# Varying a nanobody against an alphaproteobacterial translation initiation inhibitor

The surface this nanobody covers is made mostly of loops, with a small contribution from helix. One stretch of loop combines prolines and small or aliphatic side chains with a pair of aspartates, and another supplies a valine and two tryptophans. The patch belongs to a translation initiation inhibitor from Alphaproteobacteria.

Target sequence: MDDASPYKNQFLESLTVPPGTDLLMLSGVTPPIIDATVPDDTVAAYGDTETQTRGVLKDIAATLAKRGFAMKDVVKMQAFLVGDPAKGGKADFPAFSKAYLEFFGTSQNPNIPVRTRAQVTSLVWPGWLVEIEVIAAKRR

Starting nanobody (VHH, 116 residues): QLQLVESGGGLVQAGGSLRLSCTASGSTRTAGWFRQGPGKEREFVAWIIVLLGRIYYVDSVKGRFTISRDNAKNTLYLQMNSLKSEDTAVYYCAAYSLSESKTLYWGKGTRVTVSS

Residues are numbered sequentially along each chain, not by an antibody scheme. All structures and outcomes here are computer predictions of binding, not measurements. Each design makes one replacement in the parent, meaning the best design up to that point.

## 1. I49→V

I49→V, in the binder's CDR2, comes out behind the starting design in the prediction. Valine keeps isoleucine's branching but is one carbon smaller. Neither version settles convincingly on the target, so no lost contact can be blamed. The starting design remains the parent.

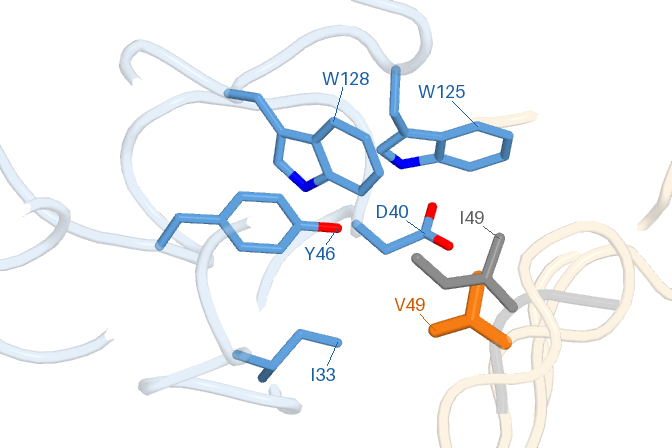
Binder I49→V with target I33, D40, Y46, W125 and W128, showing the old side chain in gray, the new in orange and target residues in blue. These views use one predicted model apiece and draw its polar contacts as dashes; the description keeps to bonds found in a majority of the models.

## 2. T30→M

T30→M, in CDR1, is predicted to impair binding. A short side chain that can hydrogen bond gives way to a long, flexible, nonpolar one. With both complexes uncertain, the cause is unresolved, and the binder keeps T30.

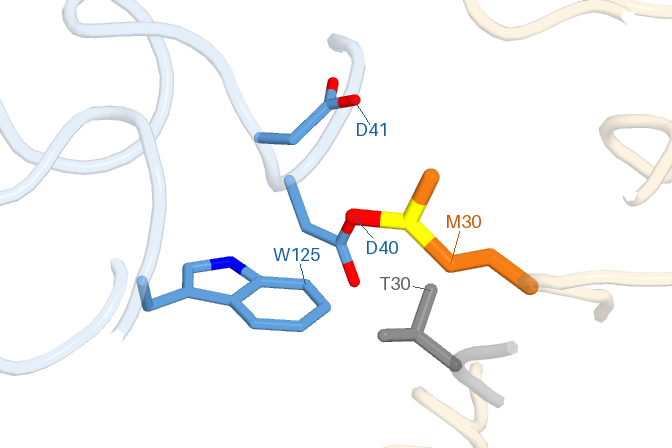
Binder T30→M with target D40, D41 and W125.

## 3. R29→A

With R29→A, the nanobody is expected to be a weaker binder. Alanine removes both reach and positive charge from CDR1. Either might matter against an acidic patch, but the modelled placements are too doubtful to show it. The replacement is dropped.

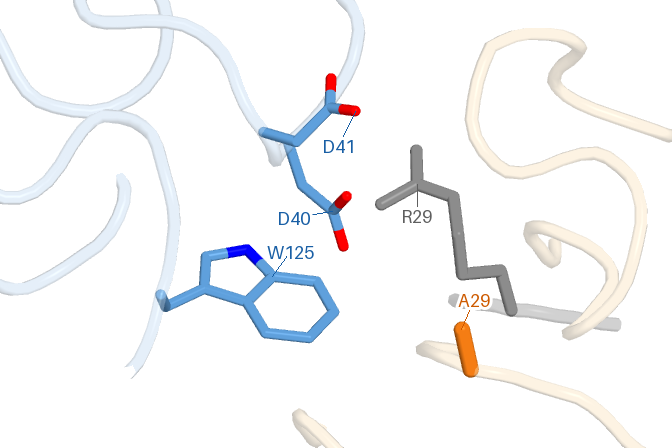
Binder R29→A with target D40, D41 and W125.

## 4. I49→W

I49→W is predicted to be deleterious. Tryptophan offers CDR2 more nonpolar surface, but its rigid rings need much more room. No dependable structure shows whether crowding is the problem. The parent is unchanged.

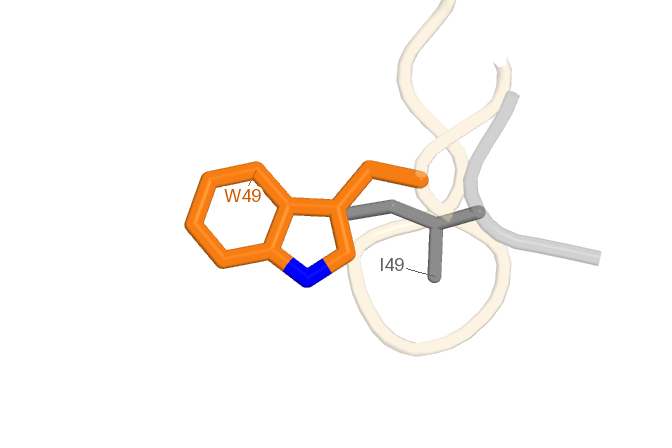
Binder I49→W, with the old binder laid onto the new pose and no target residue near enough to draw.

## 5. Y96→V

The Y96→V design falls behind its parent in the prediction and is set aside. CDR3 gives up an aromatic ring and a hydroxyl, groups suited to packing and hydrogen bonding. Their role cannot be read from these uncertain complexes.

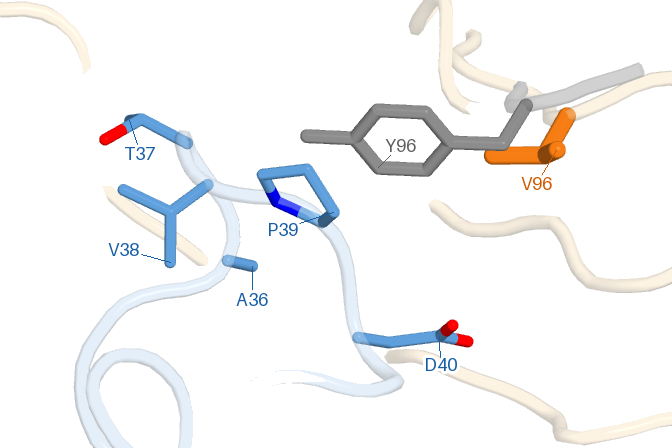
Binder Y96→V with target A36, T37, V38, P39 and D40.

## 6. I49→F

I49→F is expected to give a weaker binder, so isoleucine stays. Contacts again cannot be assigned. Since smaller and larger hydrophobic residues both trail isoleucine, shape may matter here as well as nonpolar character.

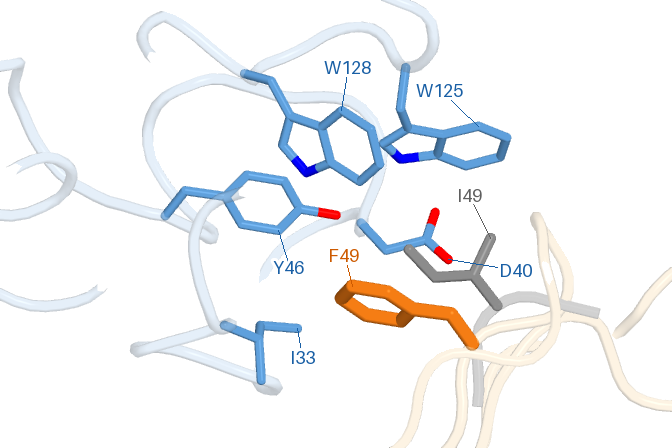
Binder I49→F with target I33, D40, Y46, W125 and W128.

## 7. I49→R

I49→R is predicted to impair binding and is not kept. It puts a long, charged side chain in CDR2, and the binder's placement remains unclear. Taken with valine, tryptophan and phenylalanine, it suggests that isoleucine's particular size and branching suit this position.

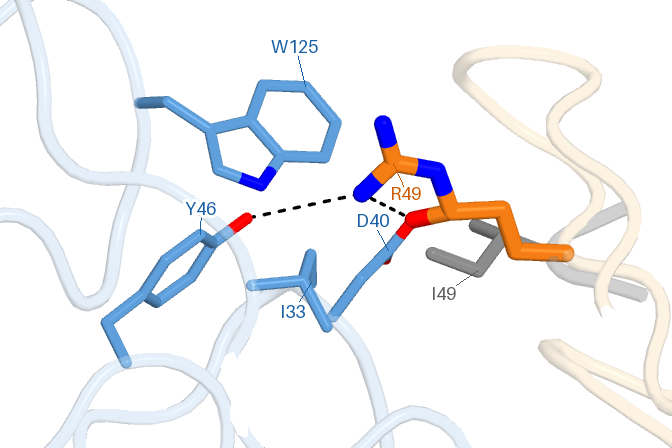
Binder I49→R, with the old binder laid onto the new pose, beside target I33, D40, Y46 and W125.

## 8. Y56→P

Y56→P, just past CDR2, is deleterious in the prediction. Proline removes the aromatic ring, restricts the backbone and lacks an amide hydrogen, so it often disturbs a strand. That is only a possible cause, as neither complex is well defined. The parent keeps Y56.

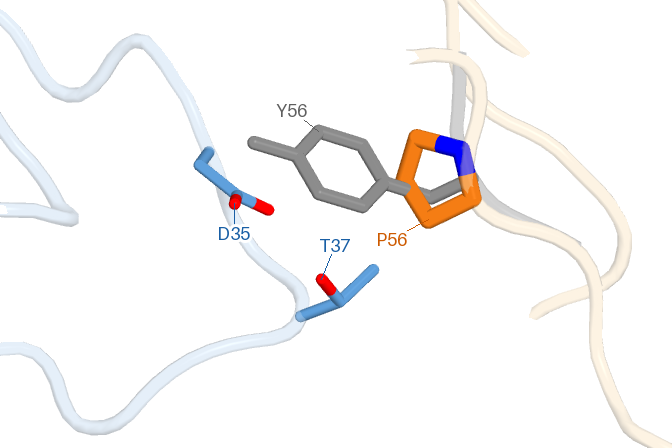
Binder Y56→P, with the old binder laid onto the new pose, beside target D35 and T37.

## 9. L104→I

In the prediction, L104→I comes out behind. This CDR3 replacement preserves size and hydrophobicity while moving the branch point closer to the backbone. There are no reliable contacts to explain the difference, and the starting design is still the parent.

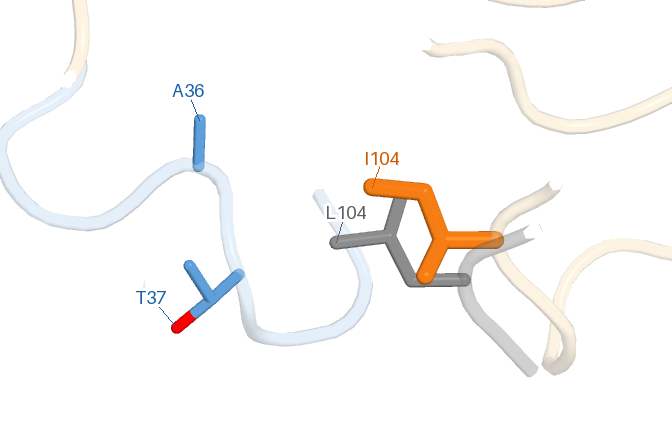
Binder L104→I with target A36 and T37.

## 10. T30→K

T30→K is expected to weaken binding and is discarded. The complex remains poorly defined. Lysine and methionine are both long and flexible, so compact threonine may simply fit better. Adding a positive charge against an acidic surface does not guarantee a predicted gain.

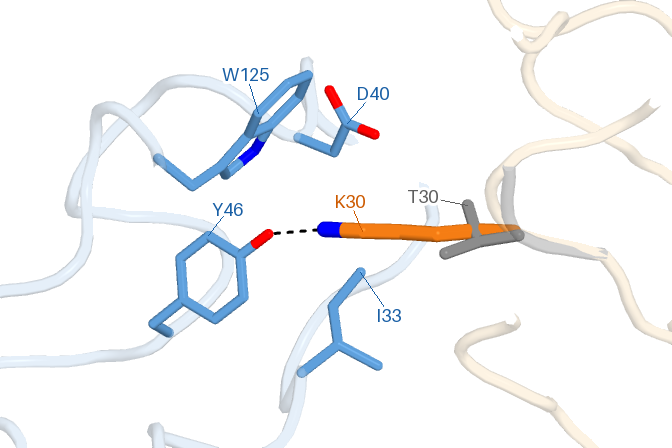
Binder T30→K, with the old binder laid onto the new pose, beside target I33, D40, Y46 and W125.

## 11. I55→T

I55→T, at the end of CDR2, is predicted to improve binding greatly. The parent has no dependable placement, and in the new complex T55 makes no consistent contact with the target, so direct contacts do not explain the gain.

Threonine keeps isoleucine's branching next to the backbone but is smaller and polar. It may be better suited to solvent exposure, or help neighboring residues adopt a useful conformation. This design becomes the parent.

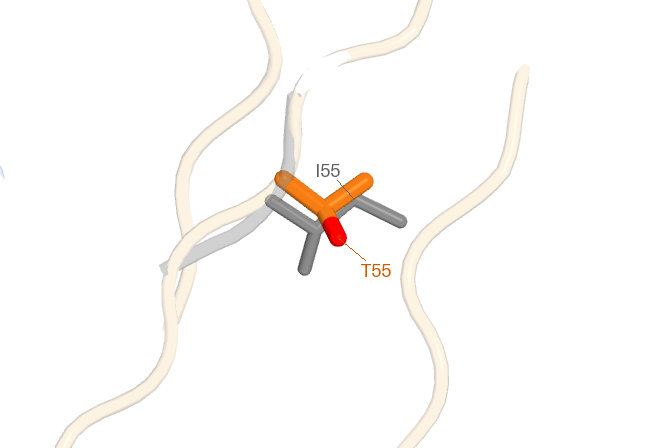
Binder I55→T, with no target residue near enough to draw.

## 12. S97→A

S97→A comes out behind the new parent in the prediction. Neither residue at this CDR3 position touches the target consistently. The serine hydroxyl might support the loop's shape or solvation, but the interface offers no explanation. S97 stays.

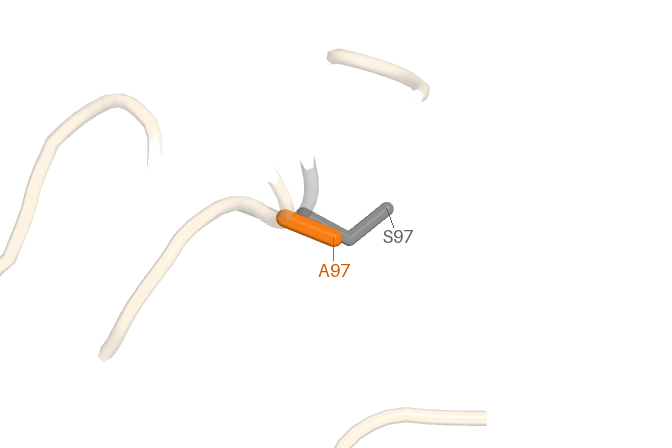
Binder S97→A, with no target residue near enough to draw.

## 13. R29→K

With R29→K, the nanobody is expected to be a stronger binder. Arginine forms a salt bridge with target D41 and rests against both D41 and W125. Lysine keeps the salt bridge and the contact with W125, but no longer packs against D41.

Both side chains suit this spot, offering a charged tip to the aspartate and a hydrocarbon stem to the tryptophan. No added contact accounts for the gain, though lysine's smaller tip may fit more easily. The setback with alanine, in an earlier parent, is consistent with a need for charge or reach. K29 is carried forward with T55.

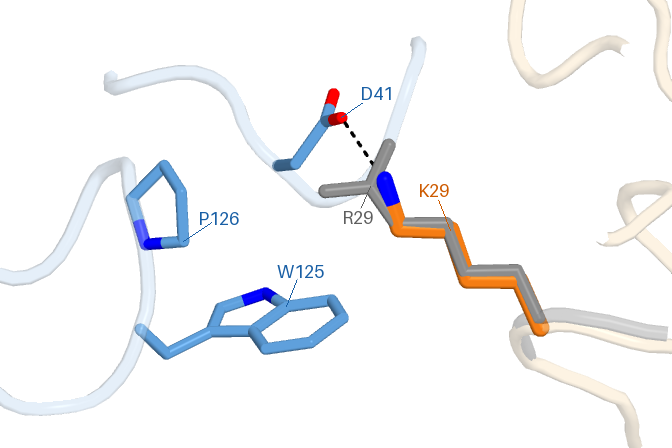
Binder R29→K with target D41, W125 and P126.

## 14. Y56→F

Y56→F is predicted to be beneficial. Tyrosine lies against target P32 and I33, while phenylalanine keeps those contacts and also meets target Y46. Elsewhere, binder I49 gains a contact with target W128.

Removing the hydroxyl plausibly lets the ring settle more closely into this nonpolar patch. Proline, which trailed in an earlier parent, removes the ring altogether, so the ring may be the useful part. F56 joins K29 and T55 in the parent.

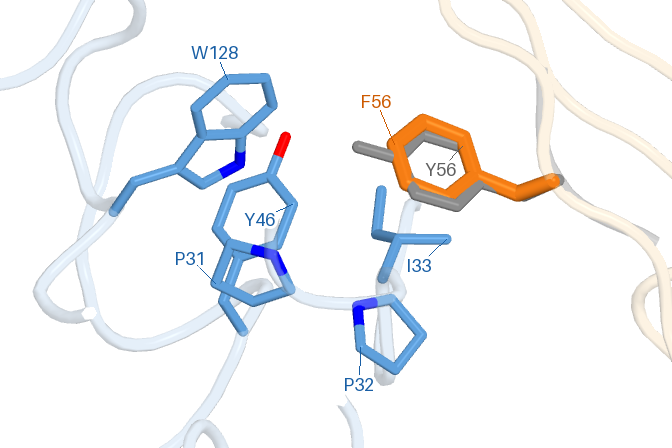
Binder Y56→F with target P31, P32, I33, Y46 and W128.

## 15. L104→Y

L104→Y is predicted to impair binding severely. In the parent, leucine sits against target T37. With tyrosine, the nanobody no longer has a trustworthy position on the target. The larger, rigid ring may not fit there, and isoleucine's earlier result also hints at a preference for leucine's shape. L104 is retained.

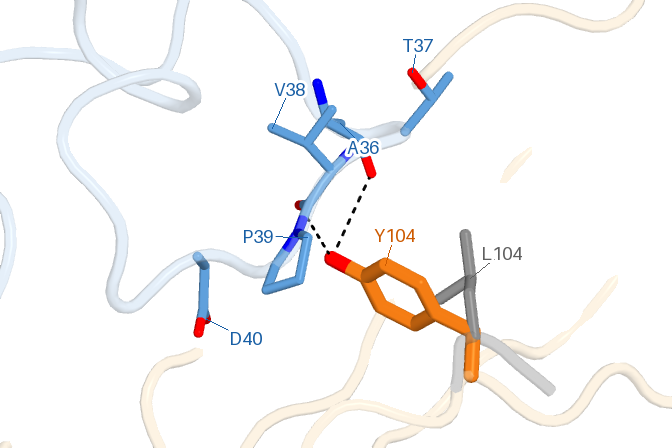
Binder L104→Y with target A36, T37, V38, P39 and D40.

## What this target wants from a binder

The best of the series is design 14, which carries R29→K, I55→T and Y56→F. It comes out far ahead of the start in the prediction, and its interface is modelled with confidence.

Final sequence: QLQLVESGGGLVQAGGSLRLSCTASGSTKTAGWFRQGPGKEREFVAWIIVLLGRTFYVDSVKGRFTISRDNAKNTLYLQMNSLKSEDTAVYYCAAYSLSESKTLYWGKGTRVTVSS

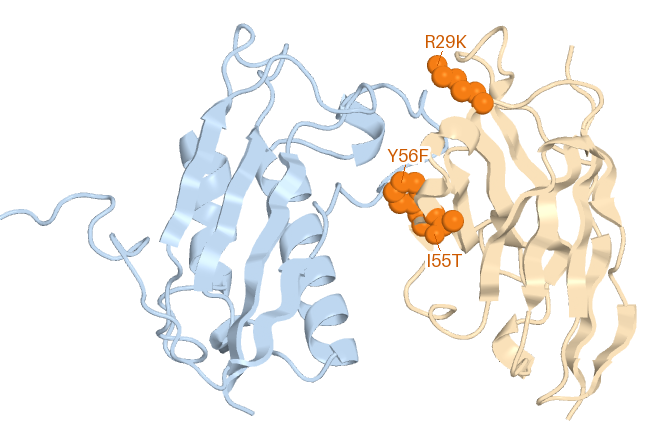
The whole final complex, with the target in pale blue, the binder in pale orange and the side chains changed by R29→K, I55→T and Y56→F as orange spheres.

At the target's aspartates, the predictions favor well-placed polar partners. Binder K29 forms a salt bridge with target D41, which also accepts a hydrogen bond from binder S101. Binder T30 and W47 hydrogen bond to target D40. Binder Y96 lies against target P39 and D40 while hydrogen bonding to the backbone of A36 and V38.

The target's nonpolar surface is met largely by aliphatic and aromatic side chains. Binder I49 and L52 cover target W125 and W128, with L52 also reaching V124, and binder K29 and T30 lean on W125. Binder R54 rests on W128 and hydrogen bonds to target T30 and the backbone of P31. Binder F56 meets target P32, I33 and Y46, binder F44 meets target I33 and A36, and binder F34 and L104 touch target T37. Several of these binder positions are never varied, so their roles rest on the modelled structure alone.

Among the binder residues compared, the predictions favor lysine at 29, phenylalanine at 56 and threonine at 55, where the largest gain comes without a consistent target contact. They disfavor a bulky ring at 104. They also disfavor alanine at 97 and, on evidence from uncertain complexes, alanine at 29, long side chains at 30, smaller, aromatic or charged replacements for I49, proline at 56, valine at 96 and isoleucine at 104.